Nanobody against a TIGR02450 family Trp-rich protein: interface notes

The site on this bacterial target poses a mixed chemical problem. Its strands offer K19, H31, M33 and F47, and the loops beside them add W29, V49, C50, R52, W73, H74 and L75. Broad greasy and aromatic patches therefore sit right next to positive charge, and a binder has to bury the first while answering the second. The binder is a nanobody, a single antibody domain that makes contact through three loops (CDR1, CDR2 and CDR3) and part of its framework. Residues are numbered straight along each chain, not by an antibody scheme.

Every structure and every binding effect below was computed, not measured, so experiments could well disagree.

Target sequence: MINRYDQKYNRVHLLNKSKWTAIKKVNGWRHFMVKDVNKKNKTVEMFAVCDRKSMMTIDISELKPKKKWIRGWHLL
Starting binder sequence: EVQLVESGGGLVQAGGSLRLSCVASGIVSDLEVMAWYRQPPGNERDWVATIPGDILLYADSVKGRFTVSRDNAKNTLYLQMNSLEPEDTATYYCWDFFRNIWGQGTLVTVSS

This is the structural model for those sequences.
Amino acid sequence: MINRYDQKYNRVHLLNKSKWTAIKKVNGWRHFMVKDVNKKNKTVEMFAVCDRKSMMTIDISELKPKKKWIRGWHLL
Amino acid sequence: EVQLVESGGGLVQAGGSLRLSCVASGIVSDLEVMAWYRQPPGNERDWVATIPGDILLYADSVKGRFTVSRDNAKNTLYLQMNSLEPEDTATYYCWDFFRNIWGQGTLVTVSS
Repeated sequence: MINRYDQKYNRVHLLNKSKWTAIKKVNGWRHFMVKDVNKKNKTVEMFAVCDRKSMMTIDISELKPKKKWIRGWHLL
Repeated sequence: EVQLVESGGGLVQAGGSLRLSCVASGIVSDLEVMAWYRQPPGNERDWVATIPGDILLYADSVKGRFTVSRDNAKNTLYLQMNSLEPEDTATYYCWDFFRNIWGQGTLVTVSS
């Protein structure tokens, strides 16, 4: 059954401080937080909560459940 | 200006316990993500535990032995360390994610 409540978000201001789990580890980490949202470019800056040097900028459209990301912090 | 001050370190024998405290002072806002790190003698700082309120994240080496918690009324982060091992010997630092600031550290020495 799809988890539709984990699927989105398009509401840009709700992404600030949002919590995400990478399905595949990114630079050894799974748990990230959005620290900055660029509404004009439709991107977010995400930082690993356990290593702030592990950061990335990604398109908001890439924050989709069950592709690369899960909303919230989960133990996989 | 936020300042982080750790305390509770000391000398303890293997198998023992210690509780570390990290008090945040100053204008304290956006402390939602805080962590404990440790720096063993002669080594880089290693991640120990991160607390946001929804889940608790631990390094594999401390899972089941260490517990992180928070008292928001006191702006205090805690690290309860049980079943201590000599490998846990390090200076323990509190860290604020948003400001990327560190406390001064508190030394934990675990003797065999």

In the starting model, binder residues D30, E32 and D54 paired with target lysines, while V33, I55, L57, F97 and F98 covered much of the greasy surface. Each round below was compared with the parent, meaning the best design so far.

1. The swap was P52→L, in CDR2. The old proline lay against target W73 and nothing else. Adding P52→L to the binder was predicted to make binding tighter, so it became the new parent. L52 reached H31 and V49 as well as W73, and I55 picked up H74. The D30 salt bridge to K17 was lost. Leucine's longer nonpolar side chain probably covered more of the greasy surface than proline had.

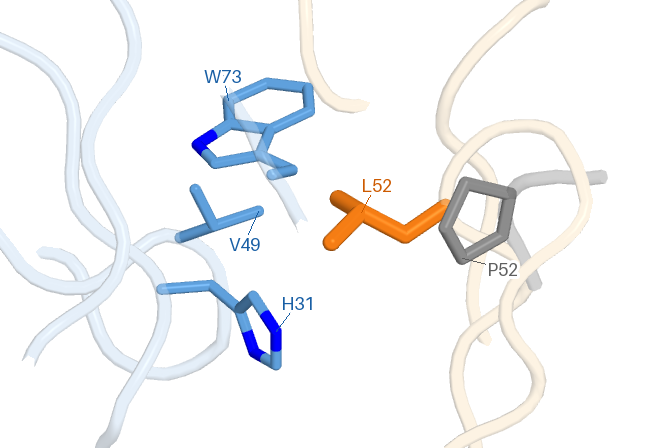
P52→L, with the old binder laid onto the new pose; old side chain gray, new one orange, and target residues H31, V49 and W73 blue. In every panel, a dashed line is a polar contact in that particular model; the description keeps to bonds found in a majority of the models.

2. The swap was L52→V, at the same CDR2 position. In the parent, L52 lay across H31, V49 and W73 of the target. Under L52→V, the predicted affinity moved far downward, and the parent stayed. V52 still met V49 and W73 but no longer H31, while the binder's E32 came up against W73. Valine is shorter than leucine, which may be why the histidine was left uncovered.

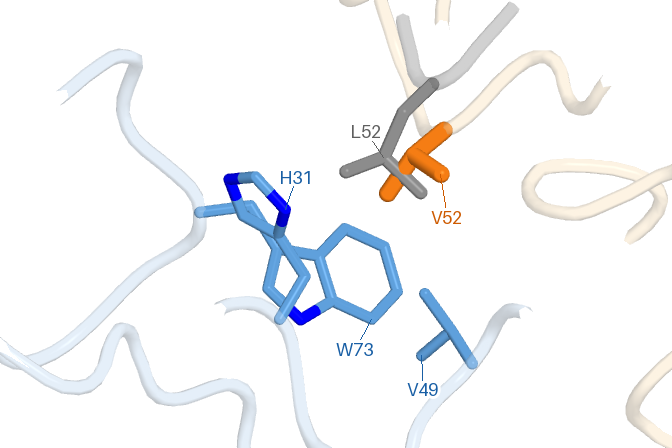
L52→V, with target residues H31, V49 and W73.

3. The swap was F97→A, in CDR3. F97 was seated among target residues M33, F47, V49 and R52, and its backbone also hydrogen-bonded to R52. In this binder, F97→A was predicted to reduce binding, and the parent was kept. The backbone hydrogen bond survived, but all of the side-chain packing went, and W47 let go of C50. Alanine is probably too small to fill the space the ring had occupied.

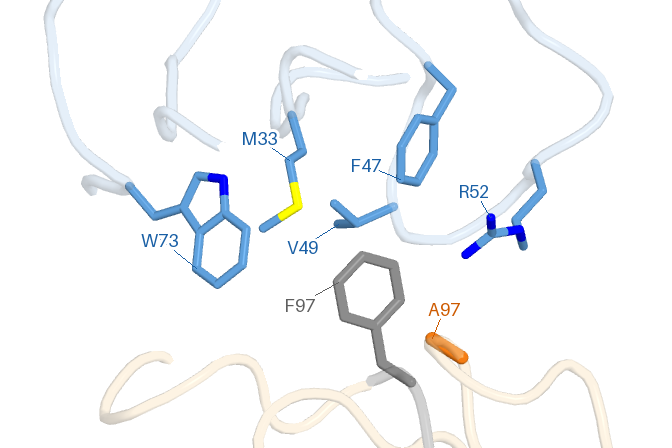
F97→A, with target residues M33, F47, V49, R52 and W73.

4. The swap was F97→W, replacing the same CDR3 phenylalanine, with its four packing partners and its backbone bond to R52, by a larger aromatic. What F97→W produced, where the target is concerned, was weaker predicted binding, so the parent stood. W97 kept every one of the old contacts, so the contact list does not explain the loss. The extra bulk of the indole may have fitted less comfortably, but that is only a guess.

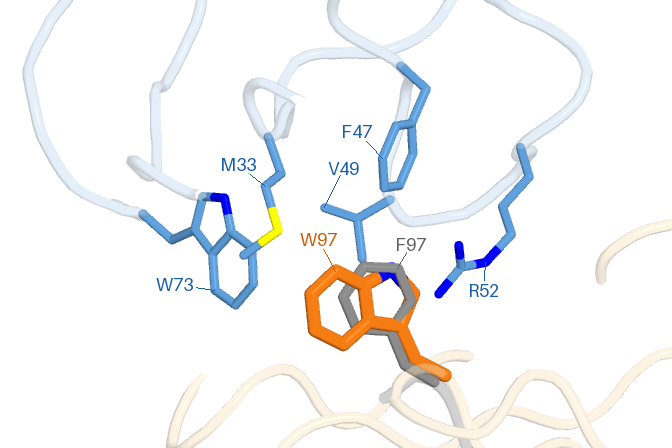
F97→W, with target residues M33, F47, V49, R52 and W73.

5. The swap was I55→V, in CDR2. I55 sat against W73, H74 and L75, a small greasy corner of the target. Round 5 assessed I55→V, and the binder was predicted to underperform the parent, which was retained. V55 held on to W73 and H74 but lost L75. Valine is one carbon smaller than isoleucine, and that missing bulk is a likely reason.

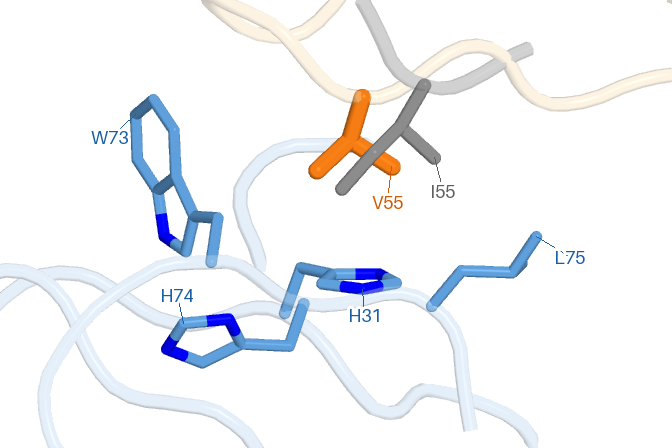
I55→V, with target residues H31, W73, H74 and L75.

6. The swap was T50→L/F97→L. T50, in CDR2, rested on C50 of the target; F97 filled its usual place among M33, F47, V49 and R52. Adding T50→L/F97→L to the binder was predicted to make binding far weaker, and the parent was unchanged. The model could not place either new leucine reliably, so there are no new contacts to read. With both swaps made together, the blame cannot be divided here.

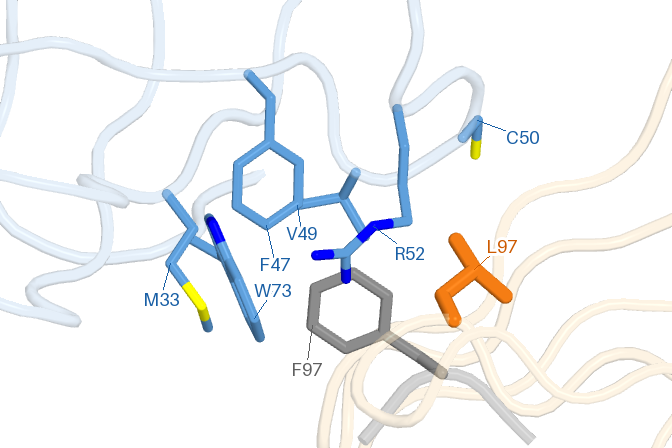
F97→L from the T50→L/F97→L pair, with target residues M33, F47, V49, C50, R52 and W73.

7. The swap was G53→E, in CDR2. Glycine has no side chain, and G53 had no lasting contact with the target. Under G53→E, the predicted affinity moved upward, and the design became the new parent. E53 formed a salt bridge with K19 and lay along W73. In exchange, E32 gave up its own salt bridge with K19, and L52 drew off V49. A negative side chain beside a lysine is a natural match, and probably accounts for the gain.

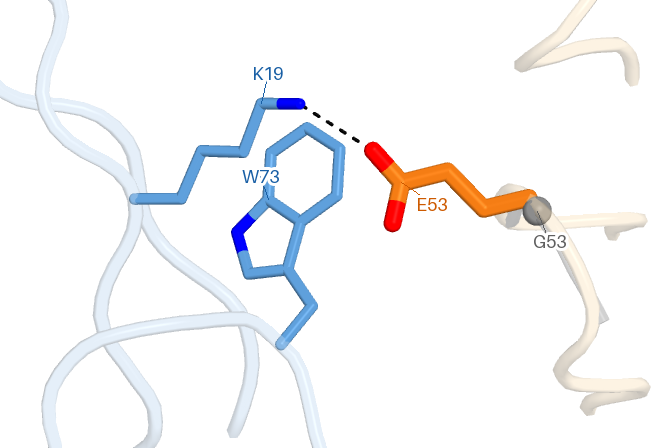
G53→E, with target residues K19 and W73.

8. The swap was F97→L, made alone in CDR3. F97 still packed against M33, F47, V49 and R52, with its backbone bonded to R52. In this binder, F97→L was predicted to reduce binding, and the parent remained. L97 kept F47, V49 and the backbone bond, but lost M33 and the packing on R52. E32 regained K19 and L52 regained V49, evidently without making up the difference. Leucine is greasy but lacks the flat ring, which may be what this pocket misses.

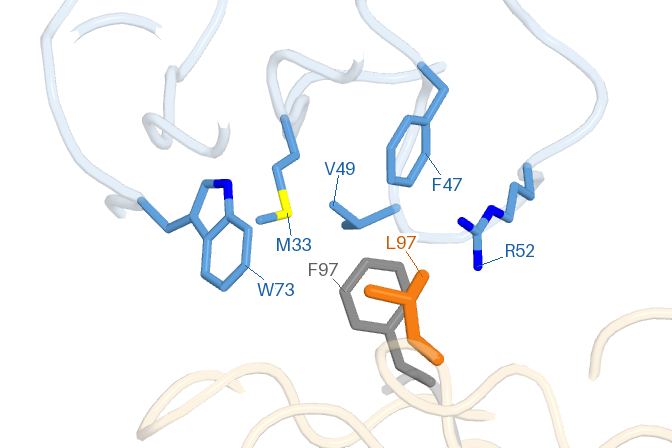
F97→L, with target residues M33, F47, V49, R52 and W73.

9. The swap was E53→D, in CDR2. E53 made the salt bridge with K19 and rested on W73. What E53→D produced, where the target is concerned, was far weaker predicted binding, and the parent was kept. D53 showed the same two contacts, so the listed contacts do not account for so large a drop. Aspartate carries the same charge on a shorter side chain, so a less favorable reach is possible, though unproven.

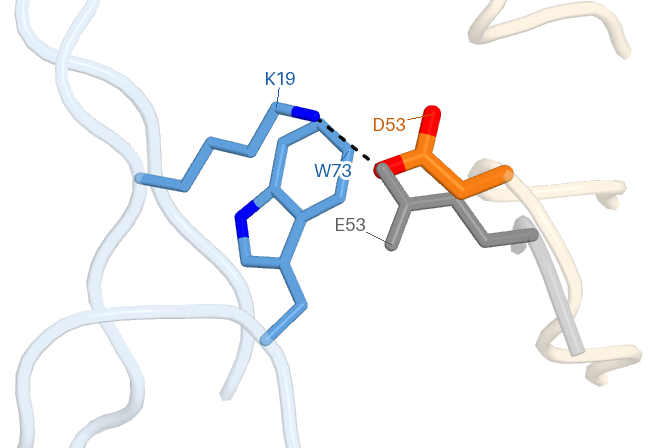
E53→D, with target residues K19 and W73.

10. The swap was L57→E/F97→L. L57, in CDR2, lay against H31, while F97 had its usual CDR3 contacts. Round 10 assessed L57→E/F97→L, and the binder was predicted to underperform the parent by a wide margin, so the parent stayed. Neither new side chain could be placed with confidence. On this same parent, F97→L alone had cost less, which suggests that the charged E57 added harm, perhaps by putting a charge where a greasy residue had been.

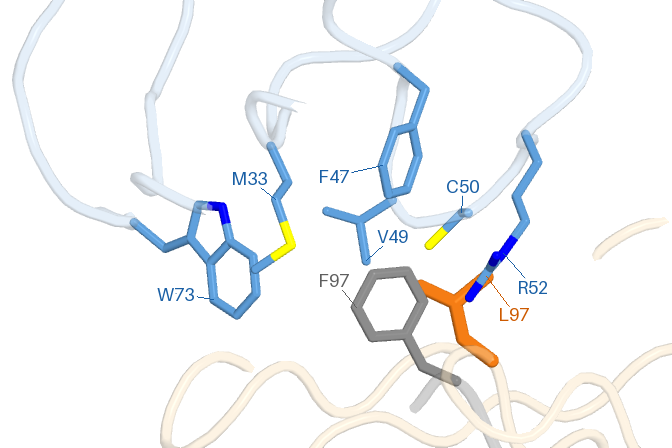
F97→L from the L57→E/F97→L pair, with target residues M33, F47, V49, C50, R52 and W73.

11. The swap was L52→P, returning the starting residue to CDR2. L52 was in contact with H31 and W73. Adding L52→P to the binder was predicted to make binding far weaker, and the parent was not replaced. P52 touched only W73. Nearby, D54 paired with K19, I55 reached H31 and L57 reached C50, but E53 came off W73 and I55 off H74. As in round 1, proline covered less of the target than leucine, a likely part of the cost.

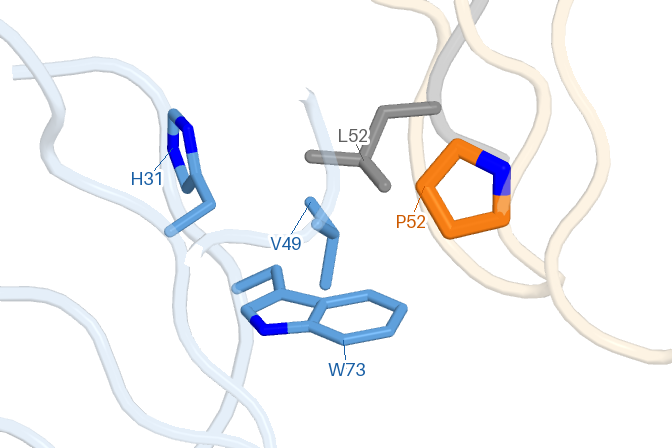
L52→P, with target residues H31, V49 and W73.

12. The swap was L52→V, now with E53 beside it. L52 again spanned H31 and W73. Under L52→V, the predicted affinity moved far downward, and the parent held. V52 met V49 and W73 but missed H31, and E32 recovered its salt bridge with K19. The loss of H31 matched round 2, again consistent with valine being too short.

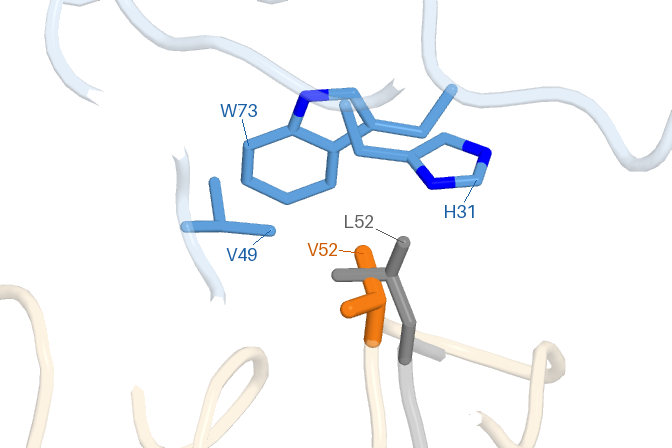
L52→V, with target residues H31, V49 and W73.

13. The swap was I55→M/L57→V, both in CDR2. I55 touched W73, H74 and L75; L57 lay on H31. In this binder, I55→M/L57→V was predicted to reduce binding, so the parent was retained. M55 kept all three partners, whereas V57 only grazed H31 and L75. The thinner contact at position 57 may have contributed, but the pair does not show which swap did the damage.

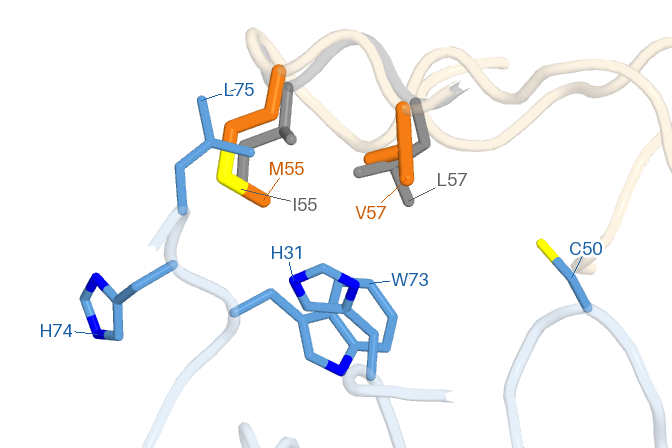
I55→M/L57→V, with target residues H31, C50, W73, H74 and L75.

14. The swap was L57→H, in CDR2, where L57 rested against H31. What L57→H produced, where the target is concerned, was far weaker predicted binding, and the parent stayed. The model gave no dependable position for H57, so no contact explains the result. A polar ring in place of a greasy side chain is a plausible mismatch.

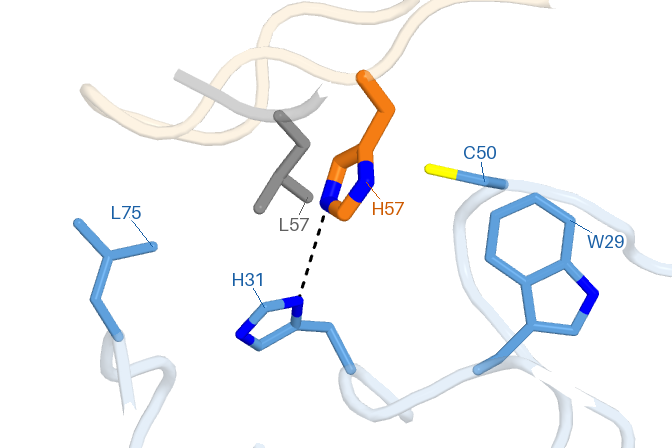
L57→H, with target residues W29, H31, C50 and L75.

15. The swap was F98→L, in CDR3. F98 made only faint contact with M33 and R52. Round 15 assessed F98→L, and the binder was predicted to underperform the parent, which was kept. L98 brushed M33, K35 and R52 just as lightly, and E32 gained a salt bridge with K19. Nothing in these contacts explains the loss.

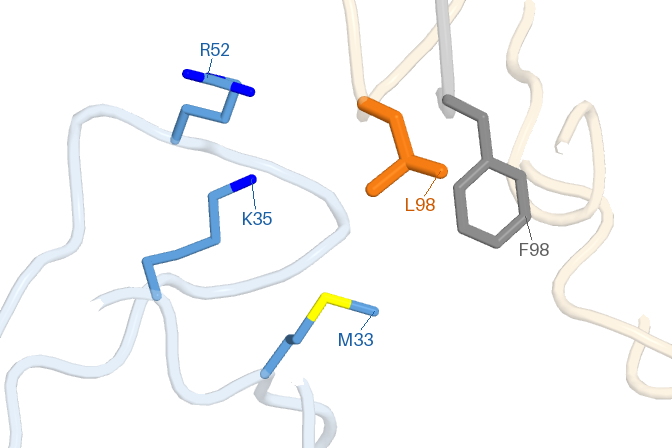
F98→L, with target residues M33, K35 and R52.

16. The swap was N100→Y, late in CDR3, where N100 lay against R52. Adding N100→Y to the binder was predicted to make binding far weaker, and the parent remained. Y100 still covered R52, and both E32 and E53 engaged K19. But the framework suffered: Y37 lost its hydrogen bond to the backbone of C50, and W47 lost W29 and C50. The much larger tyrosine may have pushed the framework away from the target.

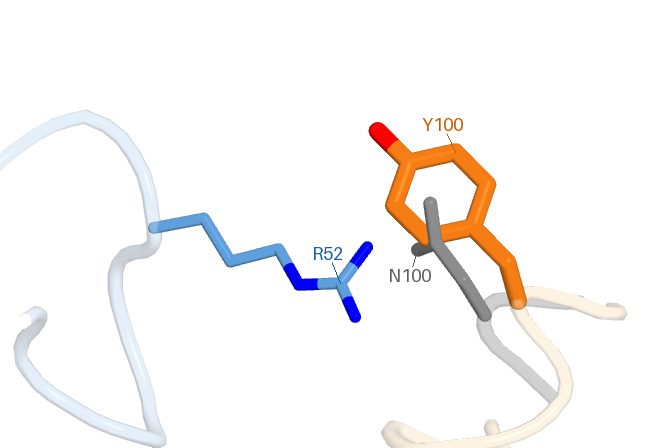
N100→Y, with target residue R52.

17. The swap was L52→W, in CDR2, where L52 bridged H31 and W73. Under L52→W, the predicted affinity moved far downward, and the parent stood. W52 had no trustworthy placement, so its contacts say nothing. Tryptophan is much bulkier than leucine, and the space may simply be too small for it.

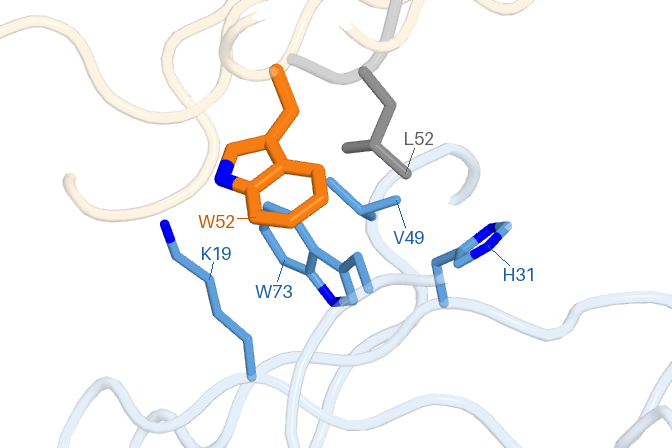
L52→W, with target residues K19, H31, V49 and W73.

18. The swap was W95→Y/F97→T, both in CDR3. W95 only skimmed V49 and R52, while F97 held its four packing partners and its backbone bond. In this binder, W95→Y/F97→T was predicted to reduce binding, and the parent was kept. Y95 still grazed R52, and T97 kept only the backbone bond. E32 and L52 regained K19 and V49. Losing the greasy ring at 97 is a likely factor, but the pair does not isolate it.

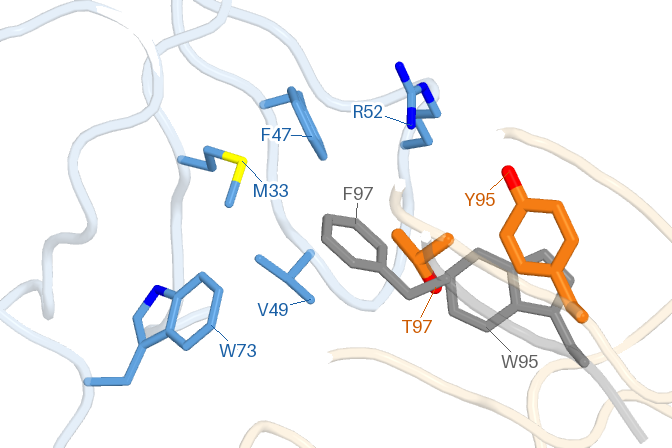
W95→Y/F97→T, with target residues M33, F47, V49, R52 and W73.

19. The swap was L57→I/F98→E. L57, in CDR2, lay on H31; F98, in CDR3, barely met M33 and R52. What L57→I/F98→E produced, where the target is concerned, was tighter predicted binding, and it became the new parent. I57 stayed on H31, E98 had no lasting contact, and L52 regained V49. A negative charge could suit a neighborhood that includes K35 and R52, but the two swaps were never separated.

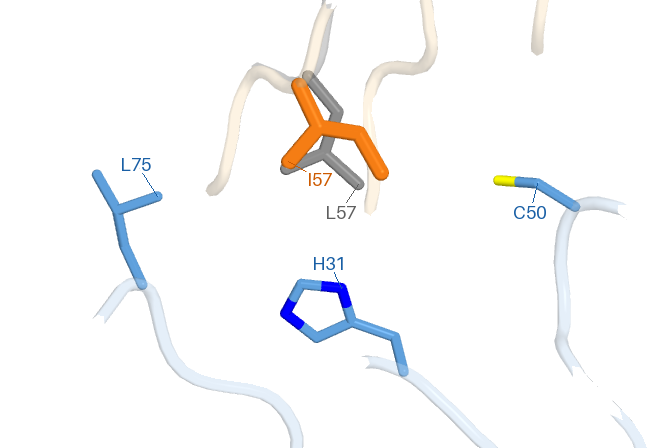
L57→I from the L57→I/F98→E pair, with target residues H31, C50 and L75.

That last design was the overall best, predicted to bind far better than the start. It carries P52→L, G53→E, L57→I and F98→E, and its modelled interface is only moderately certain.

Final binder sequence: EVQLVESGGGLVQAGGSLRLSCVASGIVSDLEVMAWYRQPPGNERDWVATILEDILIYADSVKGRFTVSRDNAKNTLYLQMNSLEPEDTATYYCWDFERNIWGQGTLVTVSS

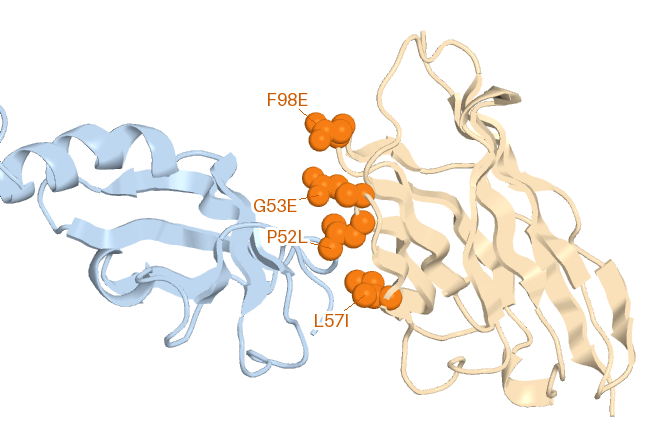
The whole final complex, target pale blue and binder pale orange, with the side chains that differ from the start shown as orange spheres.

What this target wants from a binder, as far as the predictions go, is a greasy CDR2 and CDR3 with one well-placed negative charge. Position 52 favors leucine, which spans H31 and W73 and sometimes V49; proline, valine and tryptophan all fared worse. Position 53 favors glutamate, facing K19 and W73. Glycine gave up that contact, and aspartate was far worse despite keeping it, so charge alone is not enough. Position 55 favors isoleucine against W73, H74 and L75; valine lost ground, and methionine was tried only alongside another swap.

Position 57 favors a greasy residue on H31. Isoleucine appeared in the best design, though its own share is unknown; histidine did badly, and glutamate probably did too. Position 97 favors phenylalanine, set among M33, F47, V49 and R52. Alanine, leucine and tryptophan all lost out there, so both too little and too much bulk look risky. At 98, leucine was worse than phenylalanine, and glutamate is promising but untested by itself. Asparagine at 100 is best left in place of tyrosine, which came with the loss of the framework contacts of Y37 and W47 around W29 and C50.